The target was the endoribonuclease L-PSP from Leptospirillum.

Target sequence: MNSDHQGAGFPKPVGPYSIFREAEGWIFLSGQIGLDPSTGKIVEGGVEAETRRILSNMEGIFLQAGIGWENCLKMTIYLVDMQDFEKVNEVYGRTLREPFPARSTVGVSALPKGARIEMEAIARKPAP

Starting nanobody sequence: EVQLVESGGGVVQPGGSLRLSCAASGFTSDDDTMYWYRQAAGIERELIAAIDEFGTPAYVDSVKGRFTISRDNSENTMYLQMNSLRAEDTGLYYCARRVYDPESPSRGAEDIWGQGTLVTVSS

Here is the predicted structure of the unmutated complex.
């Protein structure tokens, strides 16, 4: 197998970090920007397209970790332009369902590769 | 209005294969992720595979390499090719898709489910 798209659902790391780490049932996801898993480039279409790409990539990471959205406890959203908040929130609401993770949204001066948005998550596996 | 109908379930021996289909009707958009869940007797449904609006698949570890999810948007149908089936794959298989009411954005999305198709893996 020479393709890394088989069953991945998310981009490979582009630097010295793990996609996620797990300890004692806690799962910490690396920050995700809107990278197309097949090309490694940020998707076109602006913050709305980047948000959809991020949420789909995160779902793929959750599946690899053996969890789903219901196990996501905390979401942090980083935006370069806070005026994008309502656009991001609309895409987010189309994707997530109750119970929602706790959420913070903060403004930042820049994100990697010129991304407009980045998301990171903390999740917990159910106890055995 | 909106409906999901699974088909393709059946009885198969360990190591065998089945192909499940999920036909969707009544949806006005194909920009949603579609899901396969399974439910063994006495257990909650578990998500096993998803395919997003871009065609990108994702799997739980227990089925990765054995199951392949795909979608045909022209037929509004999703598929699950299941190979190398094991006894623990026995269960009721559901497809699901999220729907969203823009008049109630704070409620988020809700899942719409099919009725399920039974897969039995037994010697």
């Amino acid at each position: 197998m020479n393709s890394d798209h088989q069953g991945a659902g998310f981009p490979k790391p582009v630097g010295p970090y793990s996609i996620f780490r797990e300890a004692e049932g806690w799962i910490f996801l690396s920050g995700q920007i809107g990278l197309d898993p097949s090309t490694g480039k940020i998707v076109e279409g602006g913050v709305e397209a980047e948000t959809r790409r991020i949420l789909s990539n995160m779902e793929g990471i959750f599946l690899q970790a053996g969890i789903g959205w219901e196990n996501c406890l905390k979401m942090t959203i980083y935006l370069v332009d806070m005026q994008d908040f309502e656009k991001v929130n609309e895409v987010y609401g189309r994707t997530l369902r109750e119970p929602f993770p706790a959420r913070s949204t903060v403004g930042v001066s820049a994100l990697p590769k010129g991304a407009r948005i980045e998301m990171e998550a903390i999740a917990r596996k159910p106890a055995p | 209005e909106v409906q999901l109908v699974e088909s393709g379930g059946g009885v198969v021996q360990p190591g065998g294969s089945l192909r499940l289909s999920c036909a969707a009707s009544g949806f006005t958009s194909d920009d949603d992720t579609m899901y396969w869940y399974r439910q063994a007797a006495g257990i909650e449904r578990e998500l096993i595979a998803a395919i997003d609006e871009f065609g990108t698949p994702a799997y739980v570890d227990s089925v990765k390499g054995r199951f392949t999810i795909s979608r045909d948007n022209s037929e509004n149908t999703m598929y699950l090719q299941m190979n190398s089936l094991r006894a623990e794959d026995t269960g009721l298989y559901y497809c699901a898709r999220r729907v969203y009411d823009p008049e109630s954005p704070s409620r988020g999305a809700e899942d719409i489910w099919g009725q399920g198709t039974l897969v039995t893996v037994s010697s």

All structures and outcomes here came from computation, and none was measured in an experiment.

With Thr56Asp applied to the starting nanobody, the first template, binding was expected to stay about the same. The CDR2 threonine had rested against Gly9 in a target loop, whereas the aspartate formed a salt bridge with the target's Arg53. The new charge pair may simply have offset the lost packing, and the swap was not kept.

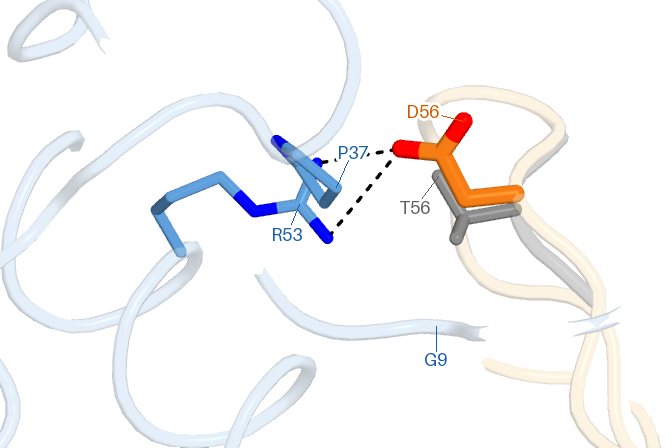
Thr56Asp is shown near Gly9, Pro37 and Arg53, with the old side chain in gray, the new one in orange and these target residues in blue. Each close-up shows one of several predicted models, with close polar atoms joined by dashes; a bond that most other predictions lack is treated as absent in the text.

Versus the template, the Asp111Leu variant was predicted to bind better. In CDR3, the aspartate had both packed against the target's loop residue Arg97 and formed a salt bridge with it. Leucine kept only the packing, and the binder's Arg98 lost its hydrogen bond to the backbone of target Thr95. Arginine has a hydrocarbon stem that can suit a nonpolar neighbor, and exposed salt bridges often contribute little, but the contacts alone did not explain the gain. This variant became the template.

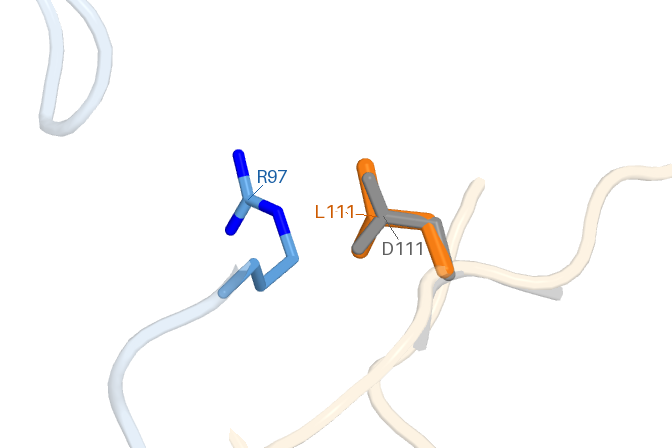
Asp111Leu is shown beside the target's Arg97.

Our model suggested that Ser106Met had little effect on recognition of the target. This CDR3 serine only grazed the target's Phe100, and the longer methionine did no more. A hydrophobic side chain generally needs a surface to settle against, and this one apparently found none. The template kept serine.

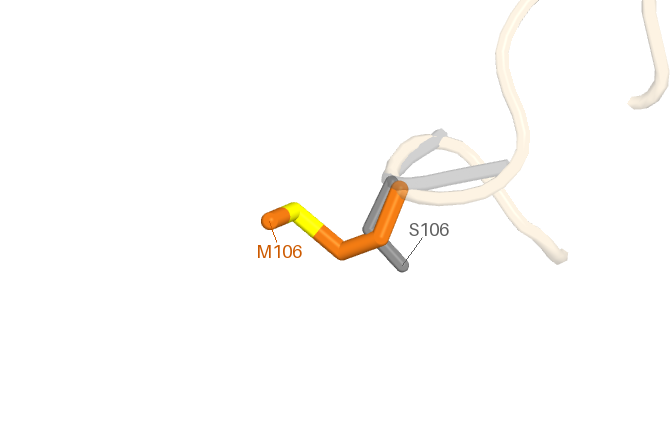
Ser106Met is shown with no target residue near enough to draw.

Introduced into the template, Gly108Leu produced a large loss in predicted binding. The CDR3 glycine had lain at the edge of contact with the target's Gly93, Leu96 and Phe100. Leucine pressed against Gly93 and Phe100, and the neighboring binder residue Ala109 gained packing on target Arg94 but lost its backbone hydrogen bond with target Leu96. The added bulk probably disturbed the close fit between the two main chains. The swap was discarded.

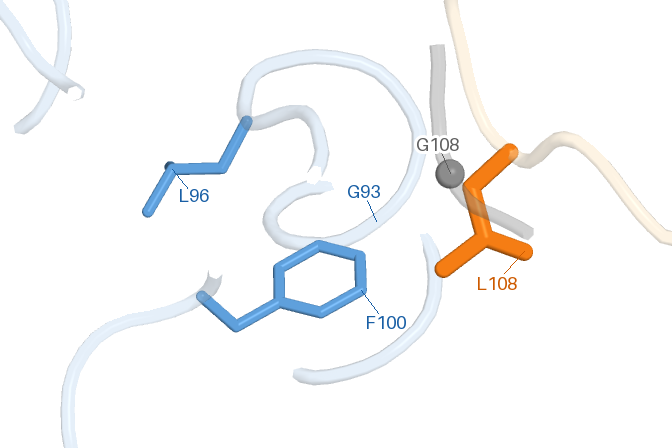
Gly108Leu is shown among the target's Gly93, Leu96 and Phe100.

If Ser106Thr were made, the calculations indicated, binding would probably be untouched. Threonine retained the hydroxyl and added a methyl group, yet it merely brushed the target's Phe100, as serine had. Together with the methionine result, this suggested that the side chain at position 106 lay outside the working interface. Serine again stayed.

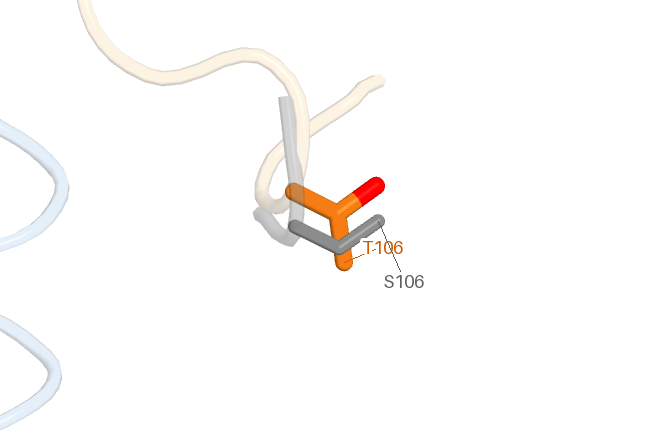
Ser106Thr is shown without target residues, as none lay close enough.

With Ala50Met applied, binding to the target was expected to strengthen. The small CDR2 alanine had scarcely reached the target's Leu63, while methionine lay against both Glu59 and Leu63 on a target helix. The binder's Tyr59 also gained a backbone hydrogen bond with target Gly7. A flexible, nonpolar side chain plausibly filled space that alanine had left empty beside the helix. Met50 joined Leu111 in the template.

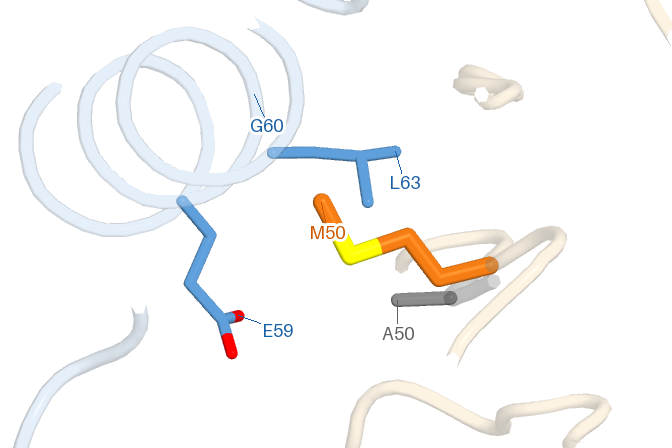
Ala50Met is shown next to the target's Glu59, Gly60 and Leu63.

Compared with this template, the Asp52Lys variant was predicted to bind far worse. The CDR2 aspartate had formed a salt bridge with the target's Arg53 and packed against Ser56, and lysine kept only the packing. Its neighbors suffered too: binder Glu53 lost its salt bridge with target Arg52, binder Phe54 lost its packing on that arginine, and binder Thr56 lost a hydrogen bond to target Arg53. A positive charge facing these arginines probably unsettled the loop, and new contact between binder Ala58 and target Leu63 did not compensate. Aspartate was retained.

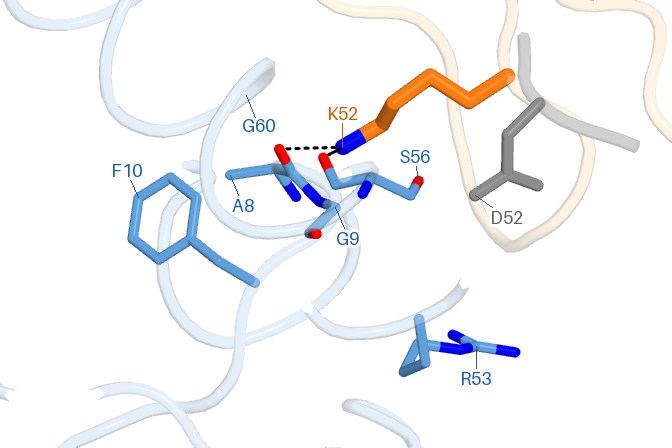
Asp52Lys is shown with target residues including Gly9, Arg53, Ser56 and Gly60.

Placed in the template, Asp52Glu produced a loss in computed binding. Glutamate preserved the salt bridge with the target's Arg53 but no longer packed against Ser56. In addition, binder Met50 came off target Leu63, and binder Glu53 and Phe54 lost their contacts with target Arg52. Since the charge was unchanged, the extra methylene group was the likely cause, suggesting that length mattered here as well. The swap was dropped.

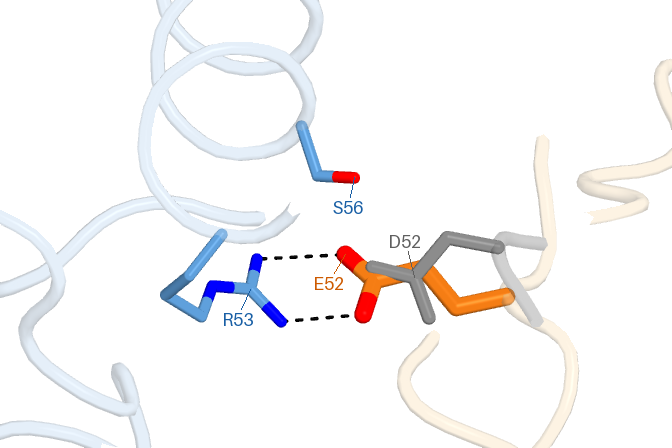
Asp52Glu is shown beside the target's Arg53 and Ser56.

The modelling suggested that Tyr100Arg left recognition of the target about where it was. The CDR3 tyrosine had lain across the target's helical residues Gly93 and Arg94. Arginine still packed against Arg94 and formed a salt bridge with target Glu90, but gave up Gly93. This looked like an even exchange of ring packing for a charge pair, and tyrosine remained in the template.

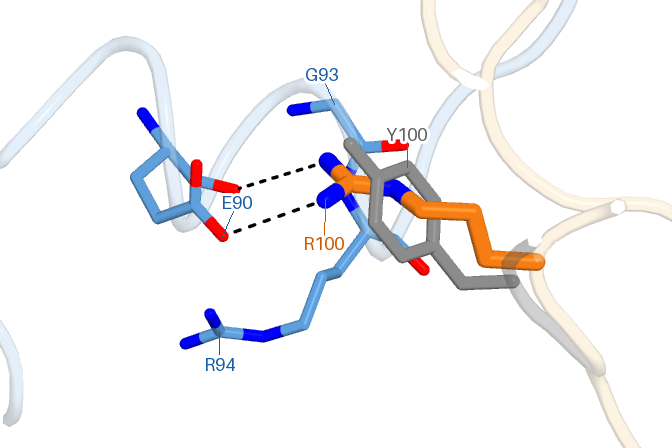
Tyr100Arg is shown with the target's Glu90, Gly93 and Arg94.

If Gly108Leu were made in the template that now carried Met50, the prediction was that binding would be compromised. This time leucine leaned on the target's Glu98 and Phe100. Binder Ala109 lost its backbone hydrogen bonds with target Gly93 and Leu96, and binder Tyr100 lost its packing on Gly93. The leucine sat differently than before, but in each case its new contacts came with damage to the backbone pairing next door. Glycine stayed.

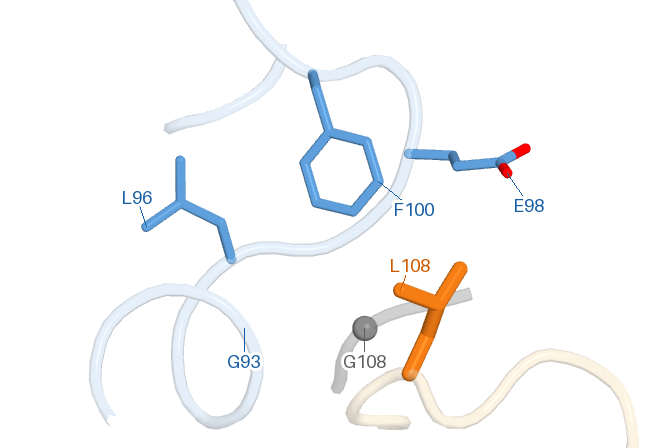
Gly108Leu is shown with the target's Gly93, Leu96, Glu98 and Phe100.

With Asp32Glu applied, binding was expected to persist essentially unchanged. This CDR1 residue made only glancing contact with the target's Arg94, whichever acid was present. The longer side chain gained no salt bridge, so there was apparently little to separate the two, and the template kept aspartate.

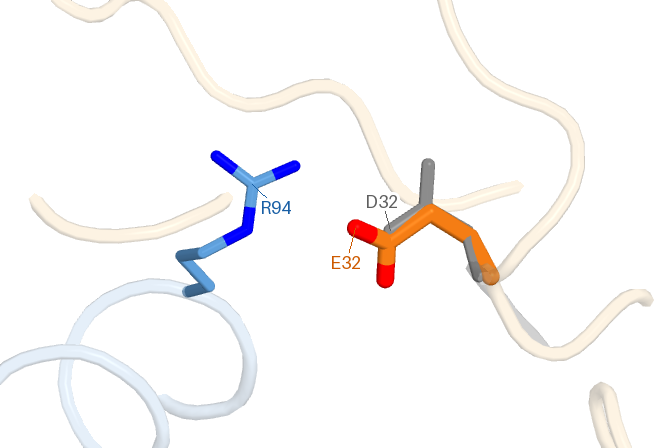
Asp32Glu is shown near the target's Arg94.

Versus the template, the Asp52Tyr variant was computed to bind far worse. Tyrosine packed against the target's Ser56 and hydrogen-bonded to its backbone, but the salt bridge with target Arg53 disappeared. So did the packing of binder Phe54 on target Arg52 and the hydrogen bond from binder Thr56 to target Arg53. Lysine and tyrosine, which removed the negative charge, had now both fared worse than glutamate, which kept it. The position seemed to call for a short acid, and Asp52 stayed.

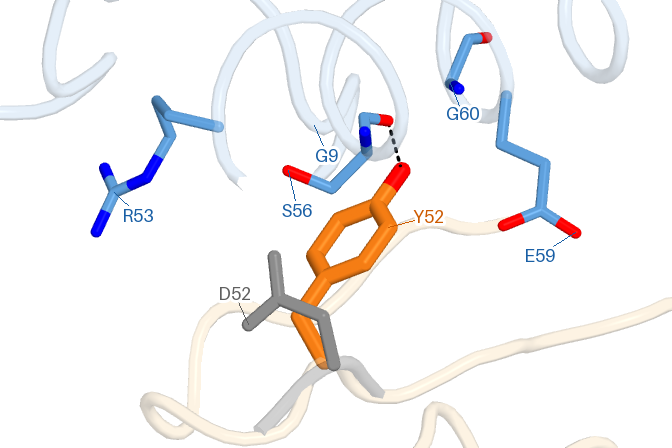
Asp52Tyr is shown with the target's Gly9, Arg53, Ser56, Glu59 and Gly60.

Our model suggested that Gly108Glu hindered recognition of the target. Where glycine had made only faint contact, glutamate packed against the target's Arg97 and Glu98 and hydrogen-bonded to the Glu98 backbone. The backbone bonds of binder Ala109 survived, so the contacts did not explain this loss. An acid beside target Glu98 may have been unfavorable, or the loop may have needed glycine's small size and backbone freedom, which would also fit the leucine results. The swap was not carried forward.

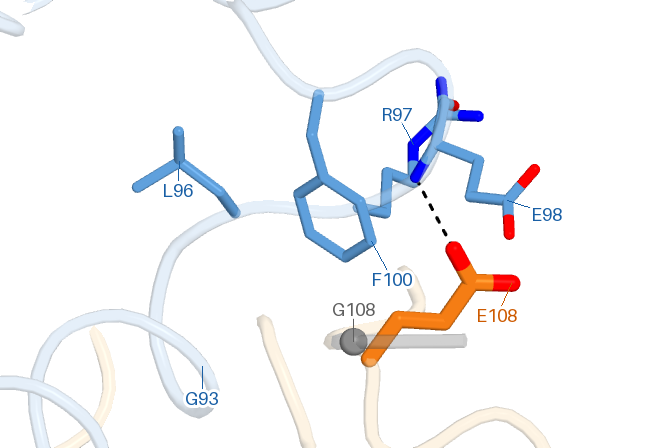
Gly108Glu is shown among the target's Gly93, Leu96, Arg97, Glu98 and Phe100.

Introduced into the template, Arg98Gln produced almost no net change in predicted binding. The CDR3 arginine had formed a salt bridge with the target's Glu59 and rested on Thr95. Glutamine instead hydrogen-bonded to the Thr95 backbone and to target Arg97, against which it also packed. Its neutral amide, able to donate and accept hydrogen bonds, seemed to make up for the lost charge pair. The template kept arginine.

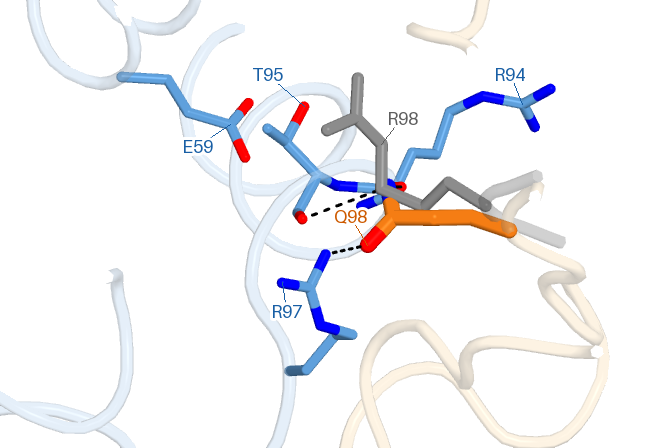
Arg98Gln is shown with the target's Glu59, Arg94, Thr95 and Arg97.

If Leu111Asp were made, binding would probably be little affected, according to the model. Restoring the original aspartate replaced packing on the target's Arg97 with a salt bridge to it. Notably, the reversal did not undo the gain predicted earlier for leucine. The template had since acquired Met50, so leucine's advantage may have depended on context or been less secure than it first appeared. Leucine was retained.

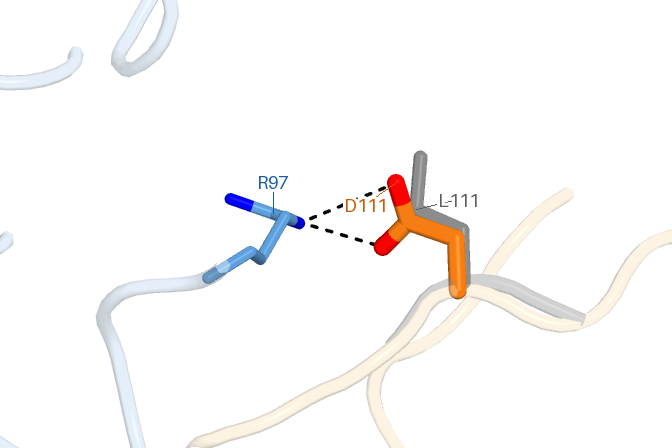
Leu111Asp is shown beside the target's Arg97.

With Phe54Leu applied, binding to the target was expected to strengthen. The CDR2 phenylalanine had lain against the target's Arg52 and Arg53, while leucine packed against Arg53 and the loop residue Asp36. Next door, binder Glu53 gained packing on target Arg52, a salt bridge with target Arg53 and a hydrogen bond to target Ser56, although binder Thr56 lost its hydrogen bond to Arg53. The smaller side chain may have given Glu53 room to settle against the helix. This swap was kept.

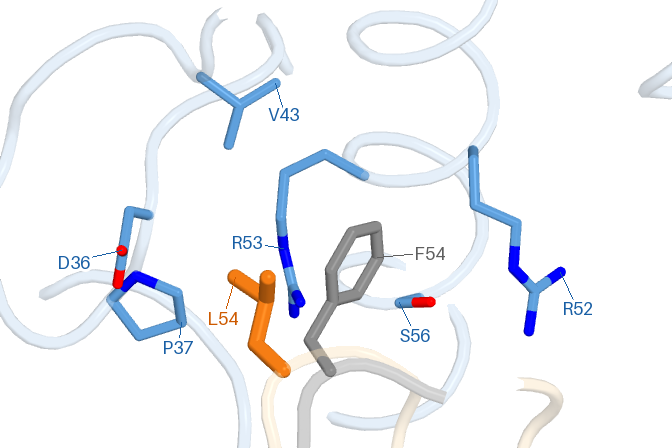
Phe54Leu is shown with the target's Asp36, Pro37, Val43, Arg52, Arg53 and Ser56.

The best design overall was Ala50Met + Phe54Leu + Asp111Leu. It was predicted to bind far better than the starting nanobody, and its interface was modelled with confidence.

Final sequence: EVQLVESGGGVVQPGGSLRLSCAASGFTSDDDTMYWYRQAAGIERELIAMIDELGTPAYVDSVKGRFTISRDNSENTMYLQMNSLRAEDTGLYYCARRVYDPESPSRGAELIWGQGTLVTVSS

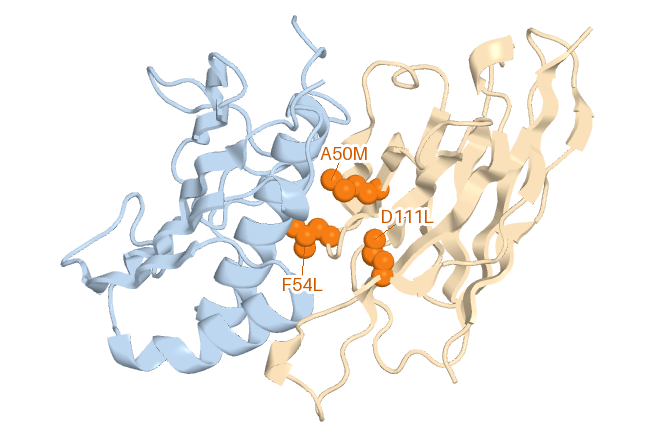
The whole final complex is shown with the target in pale blue, the binder in pale orange and the side chains from Ala50Met + Phe54Leu + Asp111Leu as orange spheres.

Taken together, the predictions favored a binder whose CDR2 matched the target helix running from Arg52 to Leu63. At the positively charged end, that meant a short acid at binder position 52, supported by Glu53, with leucine preferred to phenylalanine at 54. At the other end, it meant a longer nonpolar side chain, methionine, at 50 to cover target Glu59 and Leu63. The binder's Tyr35, Leu47 and Val60 also met this helix, and its Tyr59 paired with the backbone of target Gly7, though these positions were never varied.

In CDR3, the predictions favored glycine at 108, beside the backbone pairing of Ala109 with target Gly93 and Leu96. Leucine at 111 suited target Arg97, although its edge over aspartate was uncertain. Binder positions 56, 98 and 100 each tolerated a swap that traded old contacts for new ones, while the swaps at 32 and 106 made little difference. The changes to avoid, by these predictions, were lengthening the acid at 52, removing or reversing its charge, and putting a sizeable side chain at 108, even when it made new contacts of its own.